# A minibinder against 40S ribosomal protein S7

The target is 40S ribosomal protein S7 from Laurasiatheria.

Target sequence: MLLRMEIEVDGGRKAIIIFVPVPQLKSFQKIQVRLVRELEKKFSGKHVVFIAQRKDSAQANSKSRTKNKQKRPRSRTLTAVHDAILEDLVFPSEIVGKRIRVKLDGSRLIKVHLDKAQQNNVEHKVETFSGVYKKLTGKDVNFEFPEFQL

Starting binder: SFLEKIRRDLQELARELVEEVAEEEAEEDSEEAEEEIRELERLLEDIIDVVIEILRENPEILAEVRANQ

Backbone model:
């Protein structure tokens, strides 16, 4: 059975996260957009999100803090896993930039810039993406579709 | 039952998705294409199992799905 997770978003509604094994991710992406569309049609009001299952850094951190003296993921490795989760989350859109803002209370907010070409396909789900990312990584994120004029 | 109807609908969708990939790869390396198709079929069946289990565990979600049909 695939790993899955349920989270509460949008005023108490649940979003469903299904974890796809990494070796199968590329083949799955060929049909992912159509599959997600059909699932959302059939289960109106529920968002289904697919994320590649990466065991290393993020799972170890969420498992237990009392085990951190054994083997700690390197900061660079953990950041790579969290970045990959973002890329999976927003597929078929692409991340074109990220900025970190420090809030007044000292906490950090990541502003993620998405490619505008896919805006119509993903803009209705950005609140769900934020909730999922917060649940999986503990980080706050907002999504924007900037105009590129370069 | 309603859950069985949902499972059948999802299995039909999975069949359509697999057929699209199979048609795109029909004239290429058949051994590698067949392996990719089998892997995708297994993955889609696992996804269907997860979705059905979630609905079984959450009767309020299942009731919303039924009301919107």
């Amino acid at each position: 059975m695939l790993l899955r997770m349920e989270i509460e978003v949008d005023g108490g509604r649940k979003a469903i996260i299904i974890f796809v094994p990494v070796p199968q991710l590329k083949s799955f992406q060929k049909i992912q957009v159509r599959l997600v569309r059909e699932l959302e049609k059939k289960f109106s009001g529920k968002h289904v999100v697919f994320i590649a299952q990466r065991k290393d850094s993020a799972q170890a951190n969420s498992k237990s803090r009392t085990k951190n003296k054994q083997k700690r993921p390197r900061s660079r490795t953990l950041t790579a896993v969290h970045d990959a989760i973002l890329e999976d989350l927003v597929f078929p859109s692409e991340i074109v930039g990220k900025r970190i803002r420090v809030k007044l209370d000292g906490s950090r907010l990541i502003k993620v810039h998405l490619d505008k070409a896919q805006q119509n396909n993903v803009e209705h789900k950005v609140e769900t993406f934020s909730g999922v990312y917060k649940k999986l990584t503990g980080k706050d994120v907002n999504f924007e579709f900037p105009e590129f004029q370069l | 039952s309603f859950l069985e109807k949902i499972r059948r609908d999802l299995q039909e969708l999975a069949r359509e998705l697999v057929e699209e990939v199979a048609e795109e790869e029909a004239e290429e390396d058949s051994e590698e294409a067949e392996e990719e198709i089998r892997e995708l079929e297994r993955l889609l069946e696992d996804i269907i199992d997860v979705v059905i289990e979630i609905l079984r565990e959450n009767p309020e979600i299942l009731a919303e799905v039924r009301a919107n049909q």

Every structure and binding outcome here comes from prediction, and none has been measured.

## Helix 1 and the target's helical face

The first mutant carries L17V and E53L, written as L17->V and E53->L. Binder L17 rests against target I31, R34 and L35, while E53 only grazes target M1 and R4. Compared with the reference, for now the starting design, the pair produces looser predicted binding. V17 keeps I31 and R34 but falls short of L35, and L53 lies against M1. Valine's shorter reach may be the cost, though either substitution could be responsible.

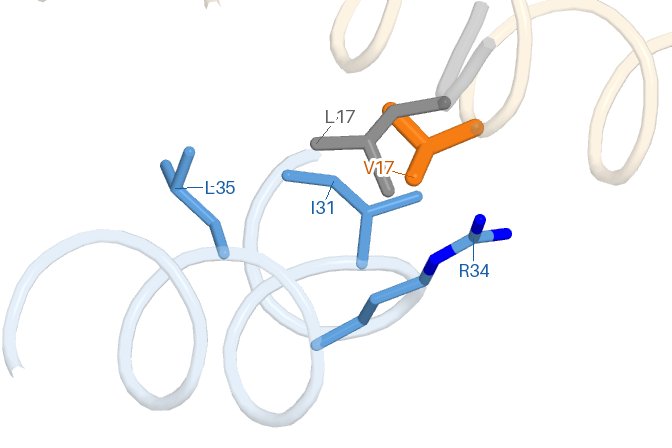
L17->V beside target I31, R34 and L35, with the old side chain gray, the new one orange and target residues blue. These views use one predicted model apiece and draw its polar contacts as dashes; the text follows the consensus of the predictions, so the two can differ.

L17->I and E53->R revisit the same two sites. Swapped into the reference, they severely impair modelled binding, and no reliable complex emerges. Isoleucine, like valine, branches close to the backbone and may fit poorly here, while R53 could be repelled by target R4.

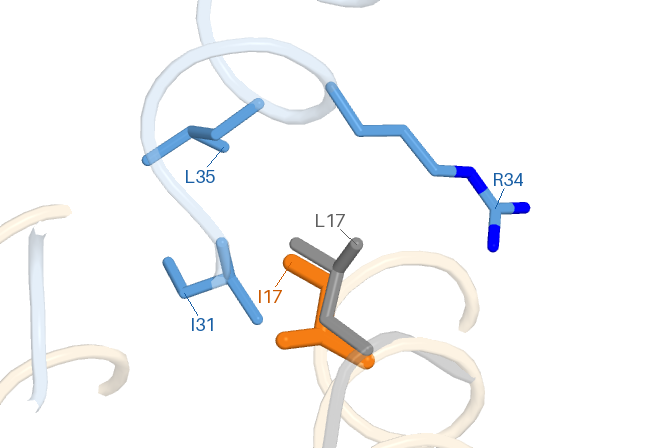
L17->I overlaid on the reference pose, with target I31, R34 and L35.

L17->H comes with E36->D and Q69->R. Binder E36 hydrogen-bonds to target S27 and pairs with K30, whereas Q69 has no lasting contact. This mutant's affinity is estimated to be far below the reference's, and its placement is uncertain. Histidine is probably too polar for leucine's site, and aspartate may be too short to serve both partners of E36.

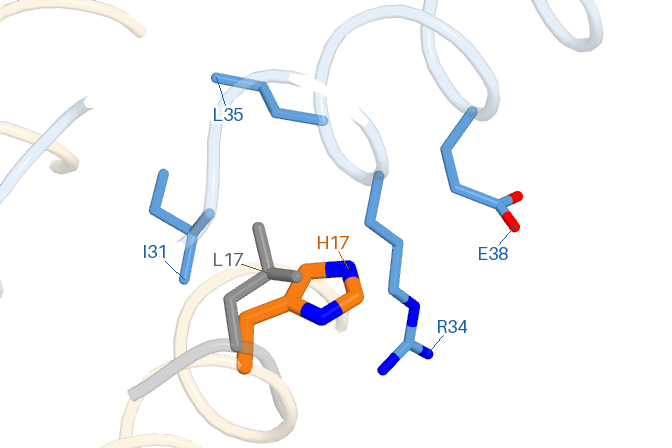
L17->H overlaid on the reference pose, with target I31, R34, L35 and E38.

## Around target F43 and the neighboring strands

K5->Q changes a binder residue with no steady partner, and V51->R replaces one that leans on target F43. Versus the reference, the mutant is predicted to bind much worse, with no trustworthy pose. I suspect the arginine, which brings a long, charged side chain to a nonpolar spot near several target lysines.

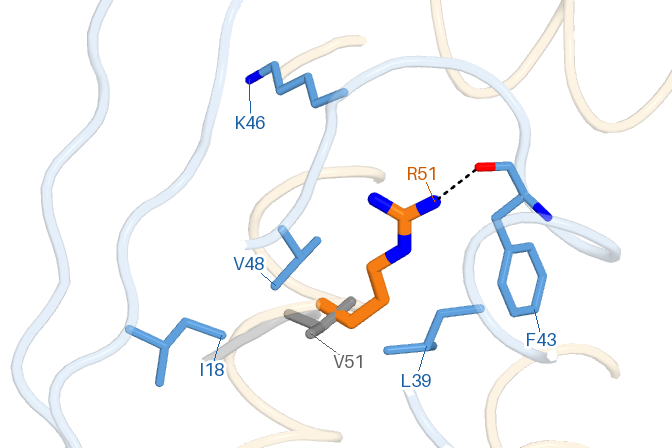
V51->R among target I18, L39, F43, K46 and V48.

Next come V50->T and V65->A. Binder V50 sits against target M1, L2, R4 and I18, and V65 touches F43. Together the substitutions produce much tighter predicted binding, and this mutant becomes the reference. T50 still meets M1 and R4 and now hydrogen-bonds to the backbone of L2, while the backbone of A65 bonds to target S44. Binder L10 and V51 also reach target L39, and I6 reaches K42. Threonine adds a hydroxyl to valine's shape, and alanine may let helix 3 settle closer; both could contribute.

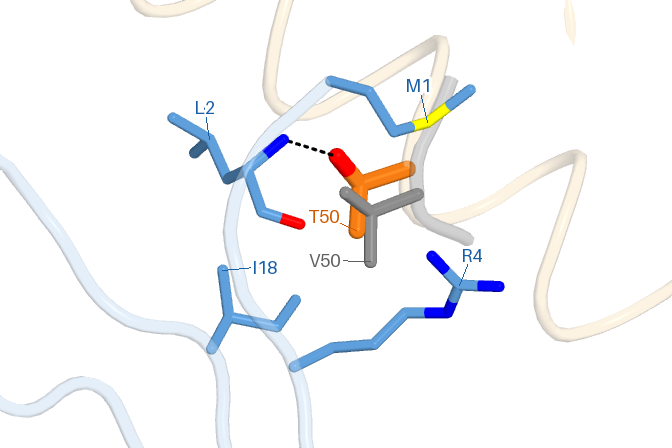
V50->T with target M1, L2, R4 and I18.

I6->V and A65->I alter the residues that touch target K42 and S44, respectively. Introduced into the reference, they sharply weaken computed binding. V6 loses its contact, and I65 trades the S44 bond for packing on F43, as valine had. Binder L10 and V51 let go of target L39, and I54 of F43. This reversal suggests that bulk at 65 props the surfaces apart, although I6->V may share the blame.

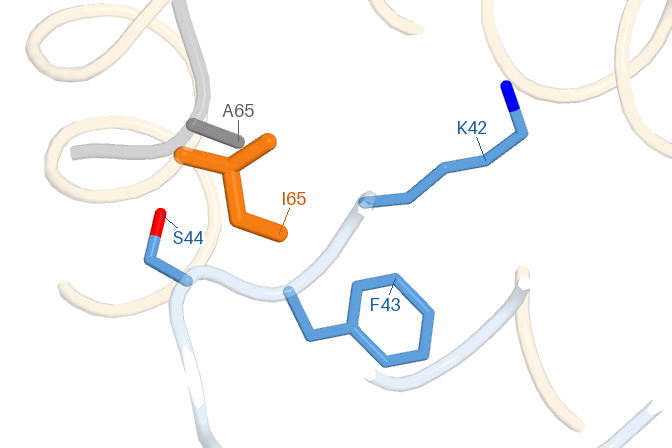
A65->I with target K42, F43 and S44.

I6->Y, L43->Q and I54->W arrive together. Binder I6 touches target K42; L43 covers L2, V20 and F28; and I54 spans R4, I16 and F43. Estimated affinity is far lower than the reference's. Y6 adds target F43 and W54 adds E6, but Q43 leaves L2 and F28 for P21 and a hydrogen bond to the V22 backbone. Binder D9 also loses its salt bridge to target K42. The new contacts seem a poor exchange for leucine's hydrophobic packing, and the large rings may crowd the site.

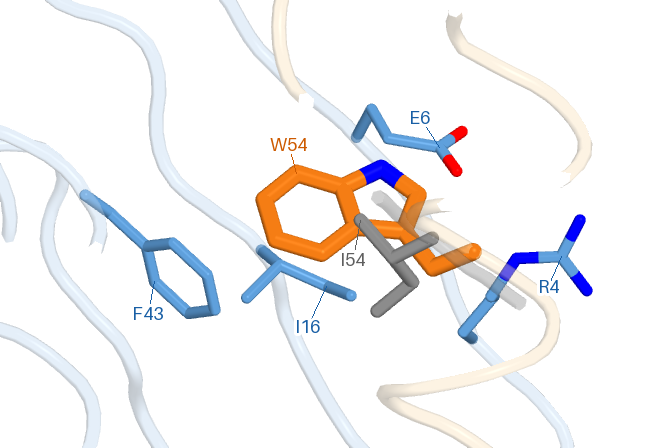
I54->W with target R4, E6, I16 and F43.

L43->E is combined with D46->A, at a contact with target L2, and I61->V, at a contact with target F43 and K46. Against the reference, this mutant is expected to bind far worse, and the model cannot place it with confidence. Burying a carboxylate against target V20 and F28 is the likeliest problem.

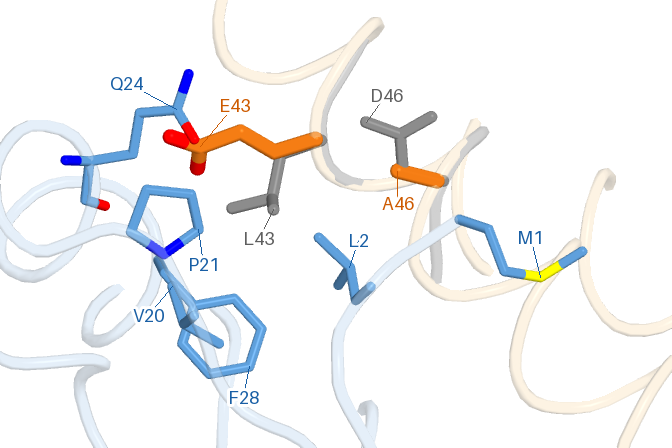
L43->E and D46->A overlaid on the reference pose, with target M1, L2, V20, P21, Q24 and F28.

## The charged rim and helix 2

E16->R, E24->Q and E41->R remove three binder glutamates, of which only E16 has a steady partner, in a salt bridge with target R34. The set produces tighter predicted binding than the reference and takes its place. None of the new side chains holds a target contact, and binder E64 slips off target S44, so the contacts do not explain the gain. Reducing the binder's considerable negative charge might help, but that is conjecture.

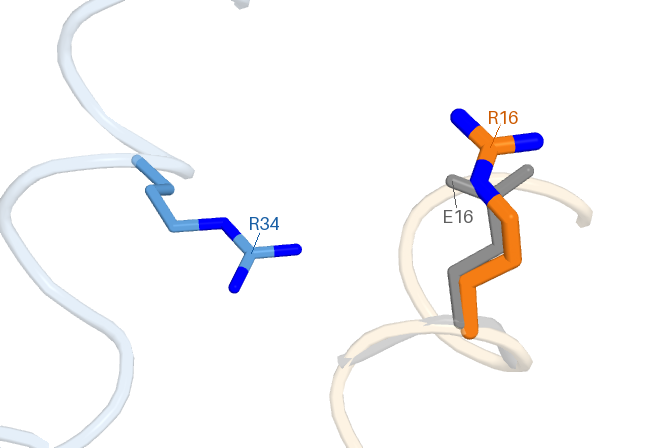
E16->R near target R34.

The next mutant has V51->I, E53->P and E64->S. Binder V51 lies on target L39 and F43, E53 on M1, and E64 brushes S44 and K46. In the reference background, these substitutions impair modelled binding. I51 exchanges F43 for I18, P53 stays on M1, and S64 just reaches S44. Binder L10 loses target L39, and I47 loses L35. The extra methyl at 51 may shift the packing, and proline probably strains helix 2.

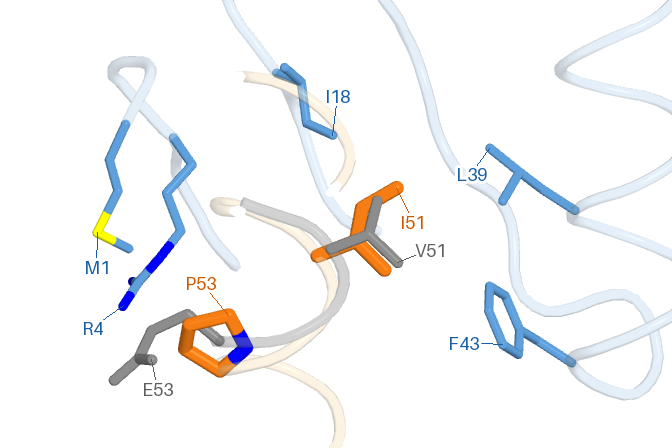
V51->I and E53->P with target M1, R4, I18, L39 and F43.

E32->A, E57->D and E60->D follow. Binder E32 has no steady contact, while E57 and E60 form salt bridges with target R4 and K14. Affinity is estimated to be close to that of the reference, which is retained. Both bridges survive, presumably because the flexible basic side chains can follow a shorter acid.

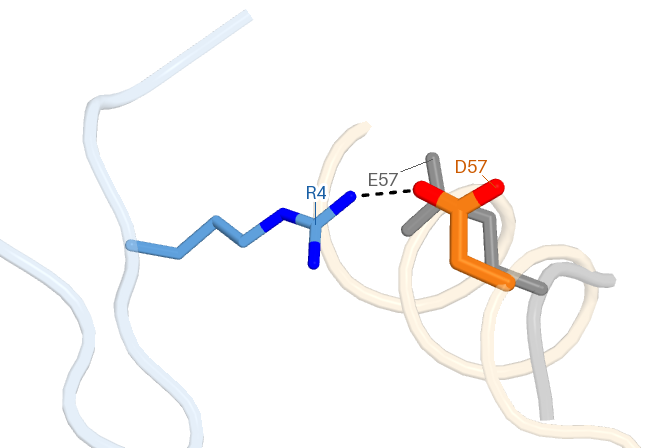
E57->D with target R4.

I54->Q and E57->S change the binder's contact with target R4, I16 and F43, along with its salt bridge to R4. Versus the reference, the mutant is predicted to bind much worse. Q54 keeps only F43, S57 has no steady partner, and binder T50 loses its hydrogen bond to target L2. Giving up both holds on R4 and the hydrophobic cover on I16 plausibly loosens this whole edge.

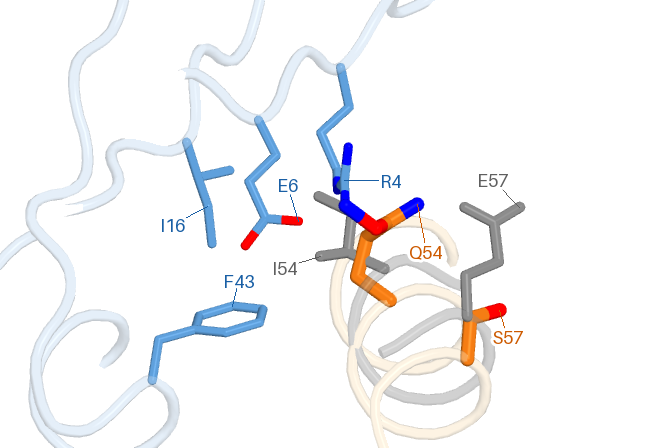
I54->Q and E57->S with target R4, E6, I16 and F43.

E25->A, L43->D and L44->Y are tested together. Binder E25 pairs with target K30, L43 covers L2, V20 and F28, and L44 skims F28, I31 and L35. The result is far looser computed binding than the reference, without a dependable pose. Every polar replacement at 43 has now fared badly, which implicates the aspartate, though each came with other substitutions.

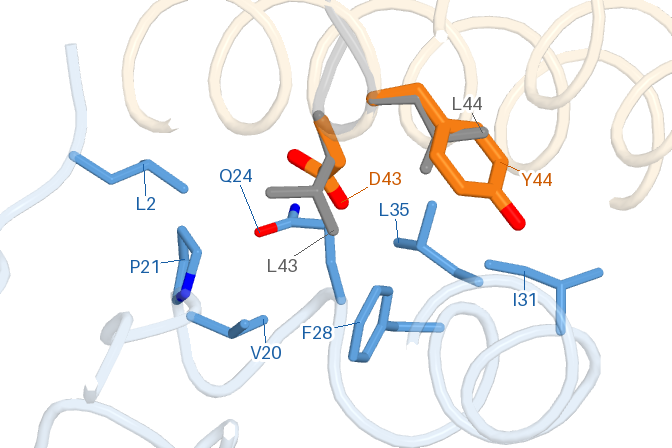
L43->D and L44->Y overlaid on the reference pose, with target L2, V20, P21, Q24, F28, I31 and L35.

E39->Q and D46->A affect a hydrogen bond to target Q24 and a contact with target L2. Placed in the reference, they leave predicted binding essentially unaltered and are not kept. Q39 rests against Q24, and A46 still touches L2. Neither acid appears essential, so D46->A probably did not drive the earlier loss with L43->E.

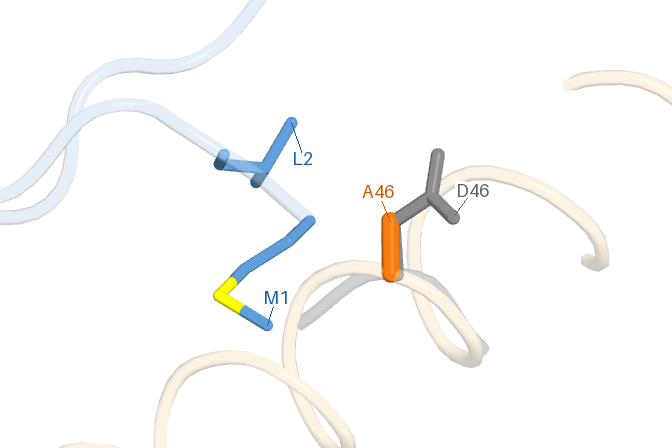
D46->A with target M1 and L2.

E20->Q, E39->G and I54->F replace a salt bridge to target R34, the bond to Q24, and the packing on R4, I16 and F43. Estimated affinity stays near that of the reference, which stands. Q20 bonds to the target's K30 backbone, G39 uses its own backbone to reach Q24, and F54 lies on E6 and I16. Unlike glutamine, phenylalanine keeps I16 covered, which may be why it is tolerated. Since W54 also covered I16, its mutant more likely suffered from greater bulk or the accompanying substitutions.

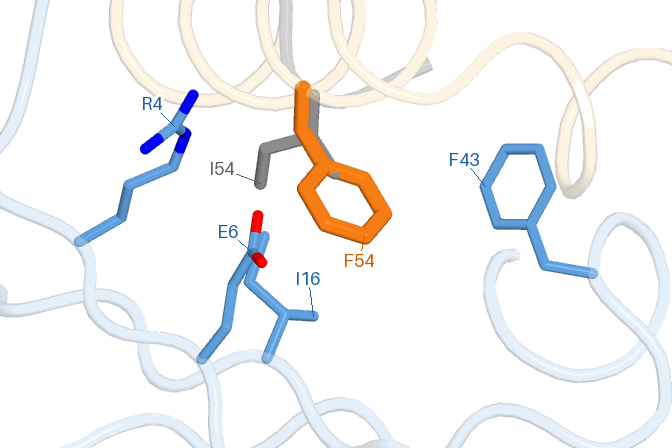
I54->F with target R4, E6, I16 and F43.

E20->D and E57->R alter the salt bridges to target R34 and R4. The mutant is expected to bind about as well as the reference and is not carried forward. D20 keeps its bridge, but R57 puts a positive charge beside R4. That this costs so little suggests the bridge at 57 is dispensable, and points to I54->Q as the main liability in the mutant with E57->S.

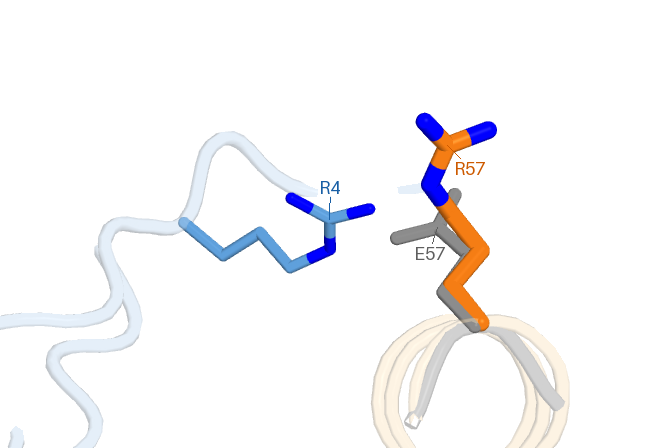
E57->R near target R4.

E53->Q, L55->F and E57->D change the binder residues on target M1, F43 and R4, respectively. Compared with the reference, they produce tighter predicted binding, and all are kept. Q53 stays on M1, F55 covers both K42 and F43, and D57 packs against R4 while preserving the bridge. Binder I54 extends to target E6 and I18, although I6 leaves K42, and L43 and I47 leave L2. E57->D was earlier part of a neutral mutant, so the broader aromatic surface at 55 is an attractive explanation, but it is not isolated.

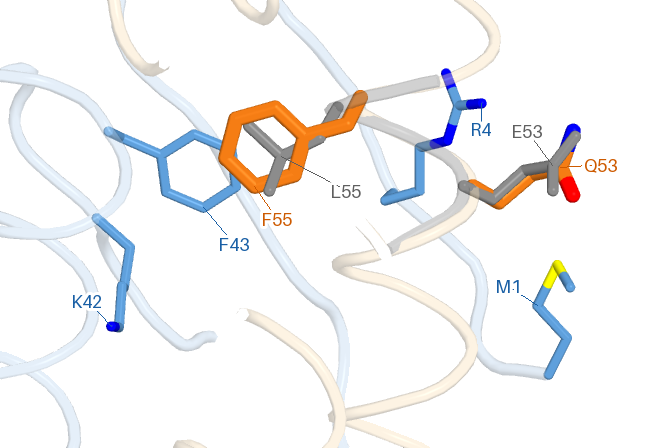
L55->F and E53->Q with target M1, R4, K42 and F43.

## The whole interface

The best design carries E16->R, E24->Q, E41->R, V50->T, E53->Q, L55->F, E57->D and V65->A. It is predicted to bind far better than the start, with a confidently modelled interface.

Final binder: SFLEKIRRDLQELARRLVEEVAEQEAEEDSEEAEEEIRELRRLLEDIIDTVIQIFRDNPEILAEARANQ

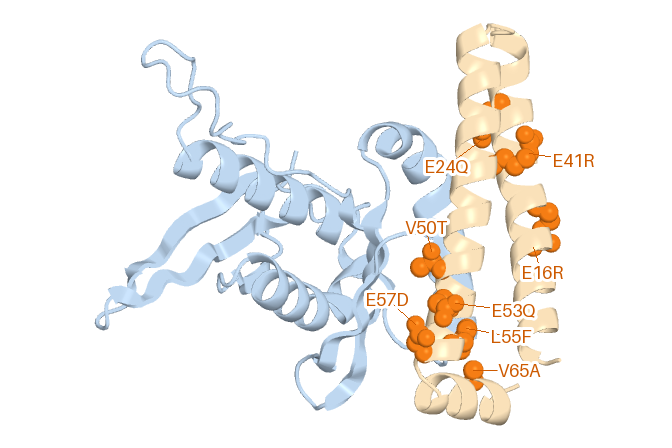
The final complex, with the target pale blue, the binder pale orange and side chains that differ from the start as orange spheres.

The predictions favor a hydrophobic stripe on the binder: leucine at 17 against target I31 and R34, leucine at 43 on V20 and F28, valine at 51 on L39 and F43, and isoleucine or phenylalanine at 54 over I16. Binder L10, L40 and I47 complete the stripe but were never varied. Around it, the better models have threonine at 50 bonding to the target's L2 backbone, phenylalanine at 55 over K42 and F43, and a small residue at 65 beside S44.

The rim looks more forgiving, with binder positions 16, 20, 39, 46 and 57 all able to give up their acids. Because substitutions always came in groups, these preferences are inferences. The predictions argue against polar or charged side chains in the stripe, β-branched residues at 17, bulk at 65 and proline within helix 2.